Interviewer: We have a minibinder of 79 residues, and its target is a reverse transcriptase-like protein from Chloroflexota, possibly a single domain of it.

The target: MSPEGRPIIRLLFDGGSRGNPGPGYGTYRVDFPEGNFFYDYLDFDRRMTSNEAEYQTLLTGLDTLLSLLQRTGKDPRDYKLEVLGDSALVLSQVSGAWKARNPRMRRLRDEVRERLSQFGEYELVQVPRSLSVRYLGH

The starting design: MAKLTPEEREKKRERLLKRINKHLDKIYEKYIKKRGESKEEFKKRLDSLLDVIEEFMEDKPDEKILEVFYEELKRFPRV

How does the design sit?

Designer: Its second helix lies along the target's strand from Asn36 to Tyr41 and reaches Phe32 and Leu68. Its third helix meets the target helix carrying Ser67 and Arg71. All structures and outcomes here are model predictions, untested by experiment.

Interviewer: The first round makes Glu14Lys, Leu17Lys, Glu55Asp and Phe56Leu in the binder. The first two positions have no steady contact, Glu55 rests on target Glu34, and Phe56 on target Phe32, Thr72 and Lys74. Does the set favour binding or disfavour it?

Designer: Favours it, by prediction, so this becomes the template, the best design so far, on which further substitutions are made and judged. Asp55 hydrogen-bonds to target Asn36, while Leu56 keeps the ring's partners and adds target Leu68. Either may improve the fit, but no substitution is isolated.

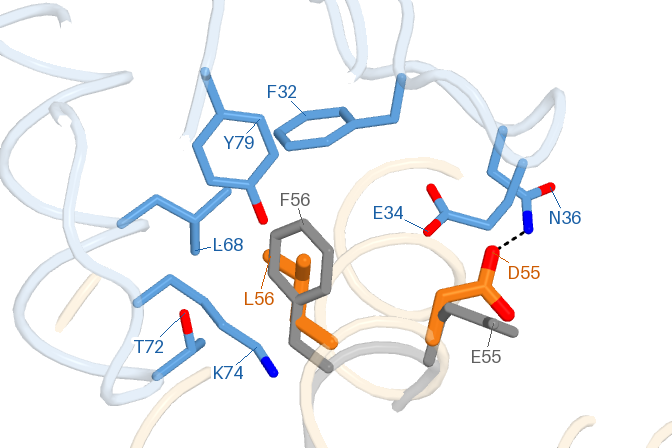
Phe56Leu and Glu55Asp near target Phe32, Asn36 and Leu68, with old side chains gray, new ones orange and target residues blue. In every panel, a dashed line is a polar contact in that particular model; some don't hold up in repeat predictions, and the text doesn't count them.

Interviewer: Binder Glu72 hydrogen-bonds to target Ser67, touches Leu68 and forms a salt bridge with Arg71. Is binding lost with Glu72Met?

Designer: No, it's predicted to be preserved, and the template stays. Methionine gives up both polar bonds but still lies against target Ser67 and Leu68, so nonpolar contact may compensate.

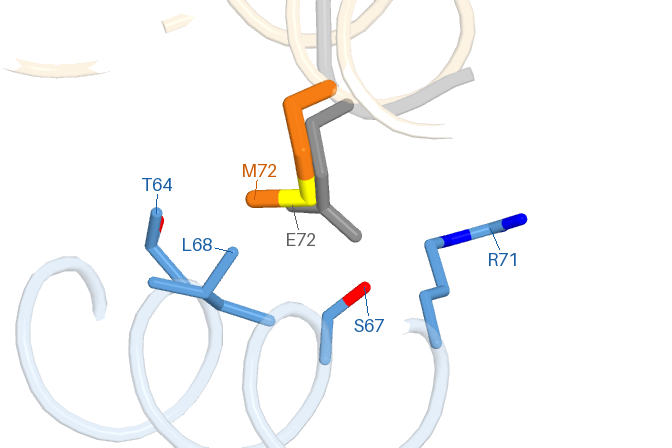
Glu72Met beside target Ser67, Leu68 and Arg71.

Interviewer: Binder Arg45 lies against target Tyr39 and Tyr41 and pairs with Asp40. What's the verdict on Arg45Gln?

Designer: Unfavourable, with far weaker predicted binding and no reliable placement of the binder. Glutamine is shorter and neutral, so it probably cannot replace arginine's combination of charge pairing and contact with the rings.

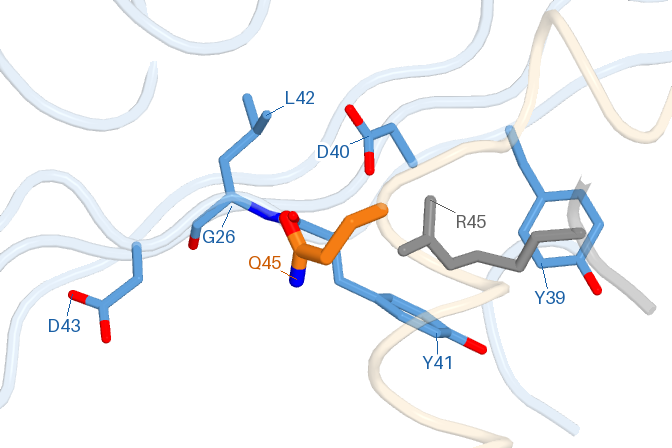
Arg45Gln, laid onto the template's pose, near target Tyr39, Asp40 and Tyr41.

Interviewer: Next come Arg35Tyr, Glu71Asp, Arg75Asn and Phe76Leu. Arg35 grazes target Tyr41 and Asp43, Glu71 pairs with target Arg71, Arg75 touches target Ser67, and Phe76 sits on target Phe38, Asp40 and Thr64. Do these favour binding or disfavour it?

Designer: Disfavour it strongly in the model, which finds no convincing arrangement. Shortening three side chains on the third helix may undermine its hold, though the blame can't be divided.

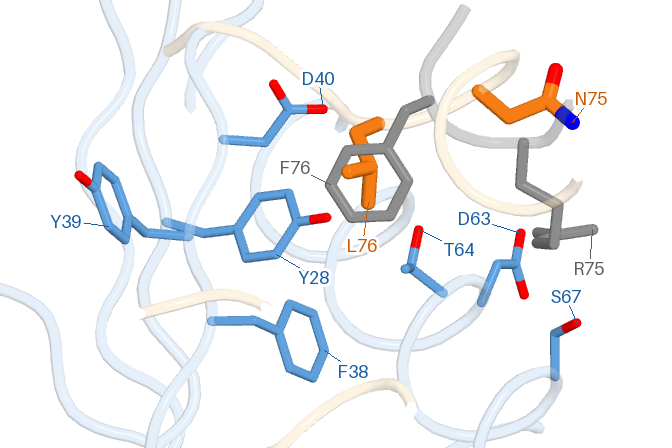
Phe76Leu and Arg75Asn, laid onto the template's pose, near target Phe38, Asp40 and Ser67.

Interviewer: Now Arg35Asn, Leu56Arg, Glu72Ala and Arg75Ile. Arg35 is peripheral, Leu56 nestles against target Phe32 and Leu68, and Glu72 and Arg75 both meet target Ser67. Is binding lost?

Designer: Yes, predicted binding declines sharply, leaving no dependable contacts to read. One suspect is Arg56, which would bring a positive charge into a largely nonpolar patch beside target Lys74.

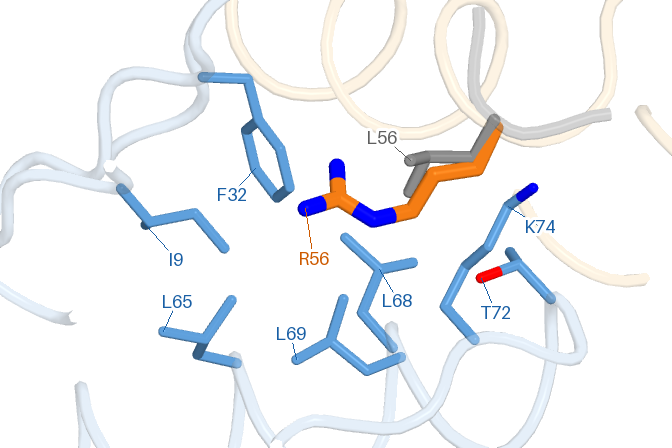
Leu56Arg, overlaid on the template's pose, near target Phe32, Leu68 and Lys74.

Interviewer: Binder Arg35, Glu37 and Arg45 gather around target Tyr41, away from Leu56 on target Phe32. What's the verdict on Arg35Leu, Glu37Asp, Arg45Asn and Leu56Phe?

Designer: Unfavourable: modelled binding is far weaker, and the binder's position is uncertain. Losing Arg45 could be enough, given what glutamine alone does there, but the others may contribute.

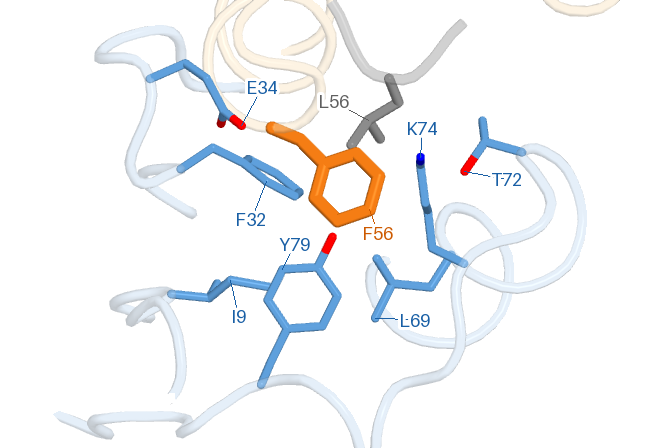
Leu56Phe, overlaid on the template's pose, near target Phe32, Thr72 and Lys74.

Interviewer: Take Glu41Ala, Asp55Ser, Leu56Phe and Glu71Lys. Glu41 hydrogen-bonds to target Tyr39 and Tyr41, and Asp55 to target Asn36. Leu56 touches target Leu68, and Glu71 pairs with target Arg71. Is binding favoured or disfavoured?

Designer: Neither, it seems from the prediction, so the template stands. Ala41 loses contact, Ser55 hardly reaches the target, Phe56 trades target Leu68 for Leu69, and Lys71 faces a like charge. Meanwhile binder Arg35 settles onto target Tyr41 and Asp43, and binder Ser48 onto target Phe37. Those gains may compensate, or the lost polar bonds may be worth little.

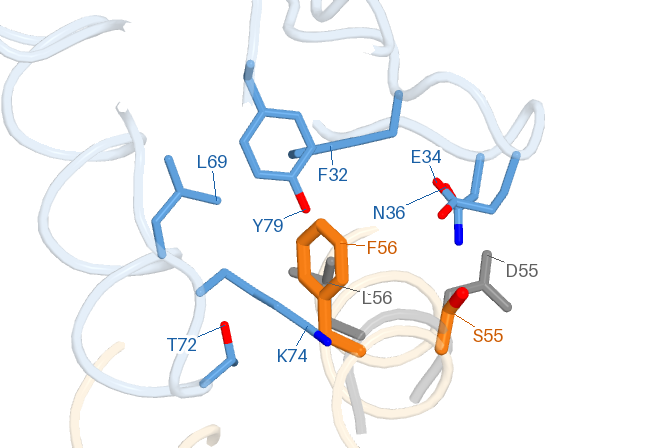
Leu56Phe and Asp55Ser near target Phe32, Asn36 and Leu69.

Interviewer: Binder Arg75 leans on target Ser67. Is binding lost with Arg75Ile alone?

Designer: No, it's expected to hold, with no change of template. Isoleucine only brushes that serine, which suggests the contact is dispensable and that the earlier set containing Arg75Ile owes its decline mainly to other changes.

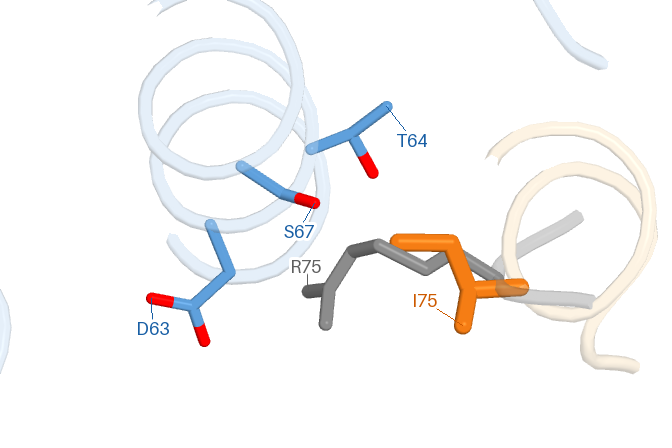
Arg75Ile beside target Asp63, Thr64 and Ser67.

Interviewer: Glu37, in a binder loop, rests against target Tyr41. What's the verdict on Glu37Val?

Designer: Unfavourable, with weaker predicted binding. Valine makes no steady contact, and binder Glu41 loses its hydrogen bond to the same tyrosine. A short, branched side chain probably can't reach the ring as glutamate does.

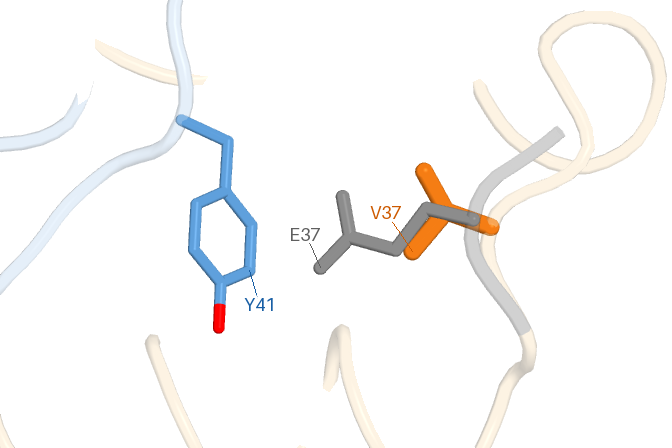
Glu37Val beside target Tyr41.

Interviewer: Then Leu49Asp, Asp55Thr, Glu72Tyr and Arg78Gly. Leu49 covers target Phe38, Asp55 bonds to target Asn36, Glu72 to target Ser67 and Arg71, and Arg78 pairs with target Asp40. Do they favour binding or disfavour it?

Designer: Disfavour it heavily, as computed. Thr55 keeps its hydrogen bond and Tyr72 lies on target Thr64 and Leu68, but Gly78 loses contact and Asp49 scarcely meets target Phe38. Binder Glu41 also loses its bonds to both tyrosines. A carboxylate replacing leucine against an aromatic ring is a plausible cause, though not an isolated one.

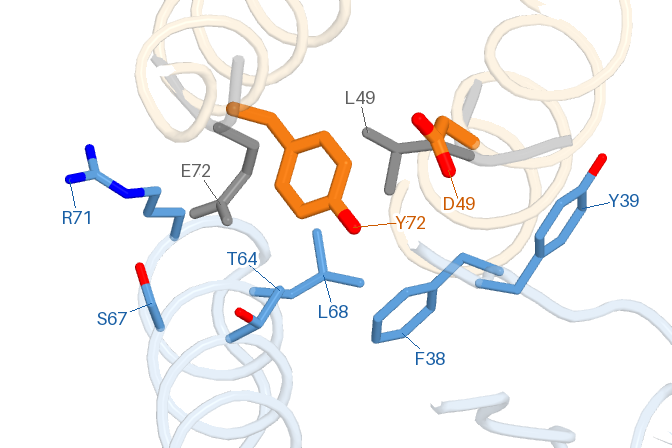
Glu72Tyr and Leu49Asp near target Phe38, Thr64 and Leu68.

Interviewer: Binder Arg45 and Arg78 both pair with target Asp40, while Leu49 meets target Phe38 and Arg75 target Ser67. Is binding lost with Arg45Leu, Leu49Tyr, Arg75Gly and Arg78Val?

Designer: Yes, it declines steeply in the prediction, and no trustworthy complex emerges. Neither leucine nor valine can pair with that aspartate, a likely cost. Tyrosine may also crowd the interface, and glycine may loosen the helix.

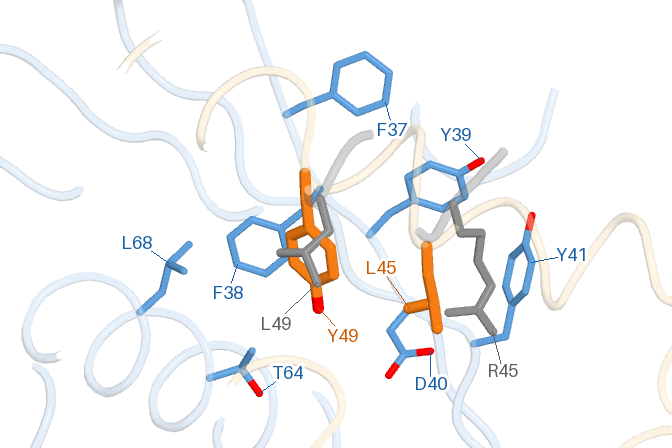
Arg45Leu and Leu49Tyr, laid onto the template's pose, near target Phe38, Asp40 and Tyr41.

Interviewer: Binder Arg35 and Glu37 lie by target Tyr41, Ile53 touches target Leu68, and Arg78 pairs with target Asp40. What's the verdict on Arg35Lys, Glu37Met, Ile53Leu and Arg78Gln?

Designer: Unfavourable, with much weaker binding expected. Leu53 keeps its partner, but Lys35 and Gln78 have no steady contact, and Met37 only skims the tyrosine. Losses around target Asp40 and Tyr41 may add up, even though some of these swaps look mild.

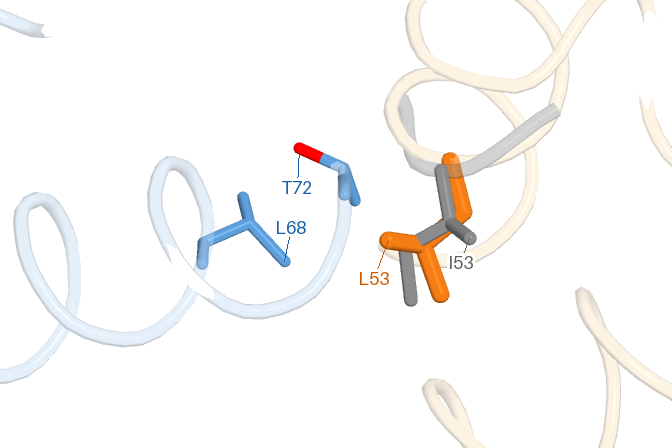
Ile53Leu beside target Leu68 and Thr72.

Interviewer: Now Arg13Thr, Glu41Ile, Ser48Phe and Arg75Thr. Arg13 grazes target Asn36, Glu41 bonds to target Tyr39 and Tyr41, Ser48 bonds to the backbone of target Phe37, and Arg75 touches target Ser67. Is binding favoured or disfavoured?

Designer: Greatly disfavoured in the model, which can't place the binder with confidence. Positions 41 and 75 tolerate other replacements, so suspicion falls on Phe48, whose bulky ring can't make serine's hydrogen bond and may not fit against the strand.

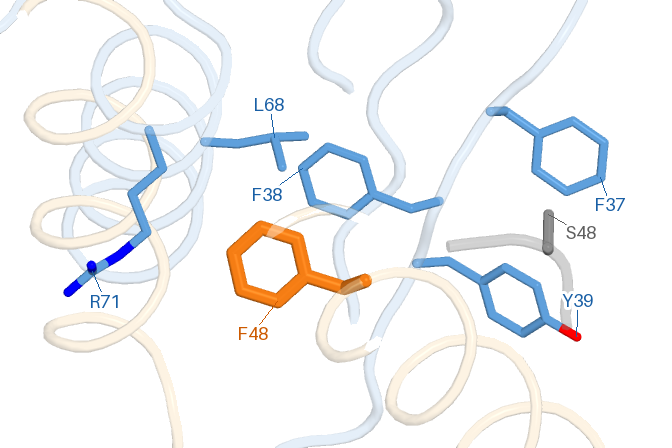
Ser48Phe, overlaid on the template's pose, near target Phe37, Phe38 and Tyr39.

Interviewer: Binder Arg35 brushes target Asp43, and Lys44 target Tyr39. Leu56 sits against target Phe32 and Leu68, and Glu71 pairs with target Arg71. Is binding lost with Arg35Glu, Lys44Arg, Leu56Lys and Glu71Ile?

Designer: Yes, computed binding falls a long way, and the docking is unresolved. Again a positive charge at position 56 would face a nonpolar patch, which may be the trouble, although it again comes with other substitutions.

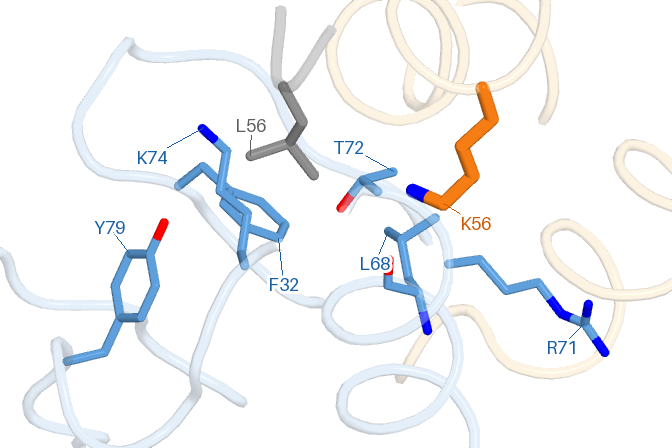
Leu56Lys, laid onto the template's pose, near target Phe32, Leu68 and Lys74.

Interviewer: Pro77, in the binder's third helix, makes only glancing contact with target Asp40. What's the verdict on Pro77Val?

Designer: Favourable: predicted binding improves, and this becomes the template. Valine has no steady target contact itself, but binder Arg75 now touches target Thr64 and hydrogen-bonds to Ser67. The benefit is probably indirect. Proline lacks the backbone hydrogen that helices use for bonding, so replacing it may let this turn settle better.

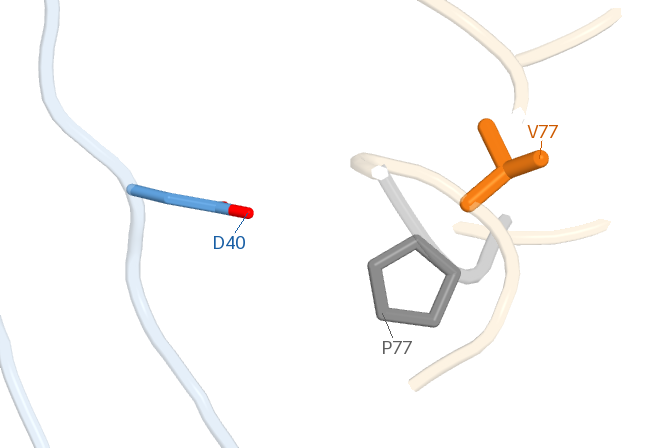
Pro77Val near target Asp40.

Interviewer: Binder Asp51 just reaches target Asn36. Does Asp51Asn favour binding or disfavour it?

Designer: Neither, the model suggests, so it isn't kept. Asn51 rests more fully against that residue, but the added contact apparently counts for little.

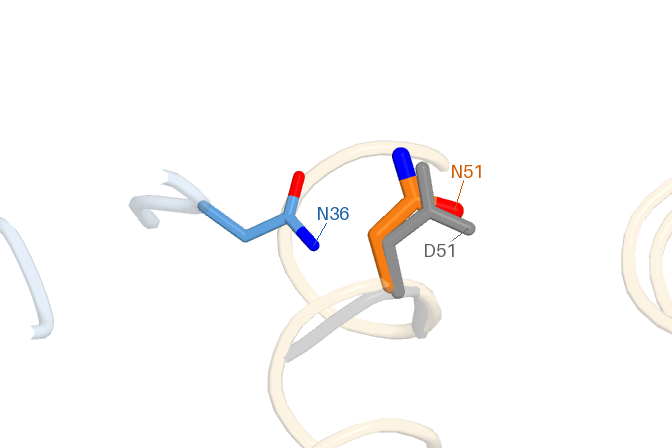
Asp51Asn beside target Asn36.

Interviewer: In this template, binder Glu72 still meets target Ser67, Leu68 and Arg71. Is binding lost with Glu72Met here?

Designer: No, it's again preserved in the prediction, and the template keeps glutamate. Methionine touches target Thr64, Ser67 and Leu68, while binder Phe76 loses its contact with that threonine. It looks like an even trade of polar bonds for packing.

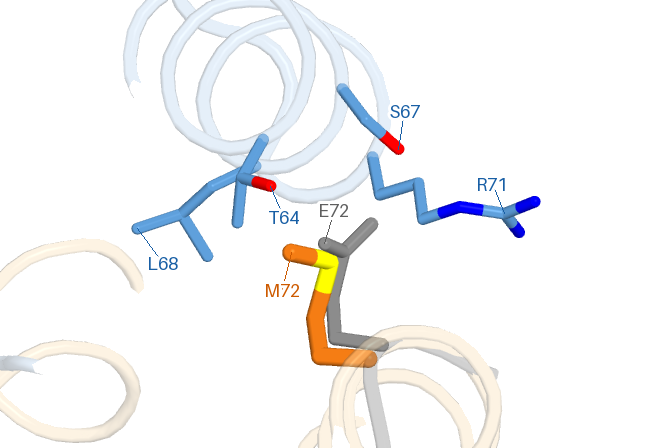
Glu72Met near target Thr64, Ser67, Leu68 and Arg71.

Interviewer: Lys60 sits in a binder loop with no steady target contact. What's the verdict on Lys60Glu?

Designer: Neutral. Predicted binding's unchanged, and so is the template. Glutamate finds no partner either, so the reversed charge is probably too distant to matter.

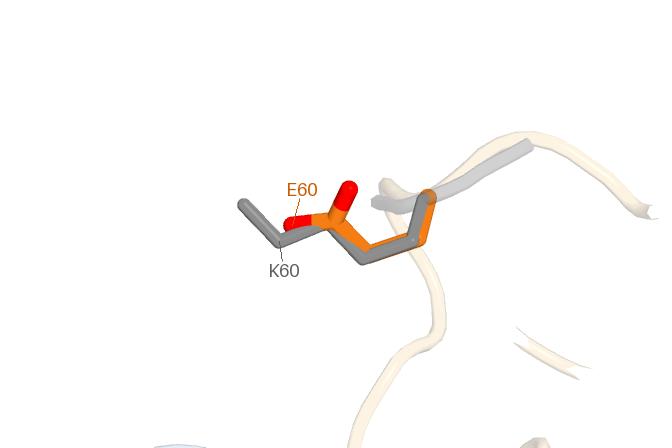
Lys60Glu, with no target residue close enough to draw.

Interviewer: His23, on the binder's first helix, is also clear of the target. Does His23Arg favour binding or disfavour it?

Designer: Neither, as modelled, and histidine stays. Even the longer arginine makes no lasting contact, which fits a position outside the interface.

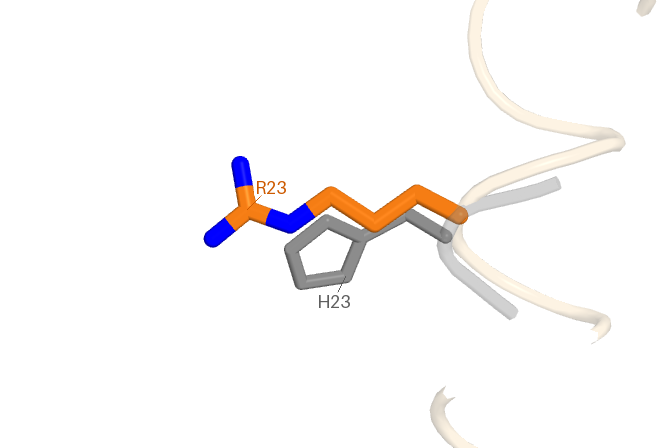
His23Arg, with no target residue near enough to show.

Interviewer: Which design comes out best overall?

Designer: The one carrying Glu14Lys, Leu17Lys, Glu55Asp, Phe56Leu and Pro77Val. It is predicted to bind better than the start, with a confidently modelled interface.

Its sequence: MAKLTPEEREKKRKRLKKRINKHLDKIYEKYIKKRGESKEEFKKRLDSLLDVIEDLMEDKPDEKILEVFYEELKRFVRV

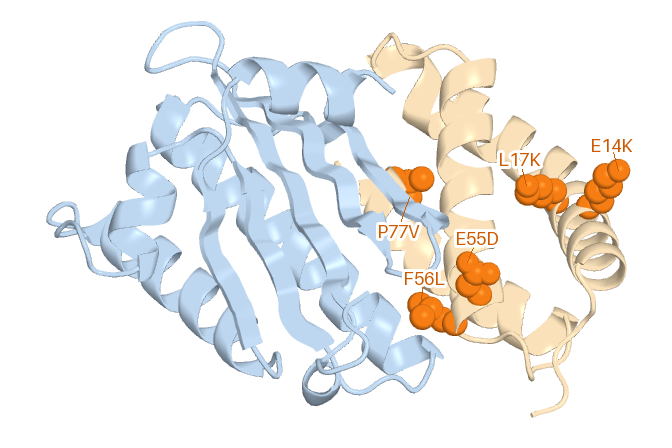
The whole final complex, with the target pale blue, the binder pale orange and side chains that differ from the start as orange spheres.

Interviewer: So what does this target want from a binder?

Designer: The predictions most clearly favour arginine at binder position 45, pairing with target Asp40 while lying against Tyr39 and Tyr41. They also prefer glutamate to valine at 37, where it reaches target Tyr41, and valine to proline at 77. Single substitutions support all three.

Less directly, they favour a small serine at 48 against the target's backbone, and a nonpolar face of Leu49, Val52, Ile53, Leu56 and Phe76 over the target's Phe32, Phe38 and Leu68. Binder Asp55 suits target Asn36, though its own contribution is unclear. There is more freedom at binder positions 72 and 75, which accept methionine and isoleucine respectively.

The predictions argue against removing binder Arg45 or thinning the contacts around target Asp40 and Tyr41. Charge at binder positions 49 or 56 and bulk at 48 also look best avoided, though that evidence comes only from combined substitutions.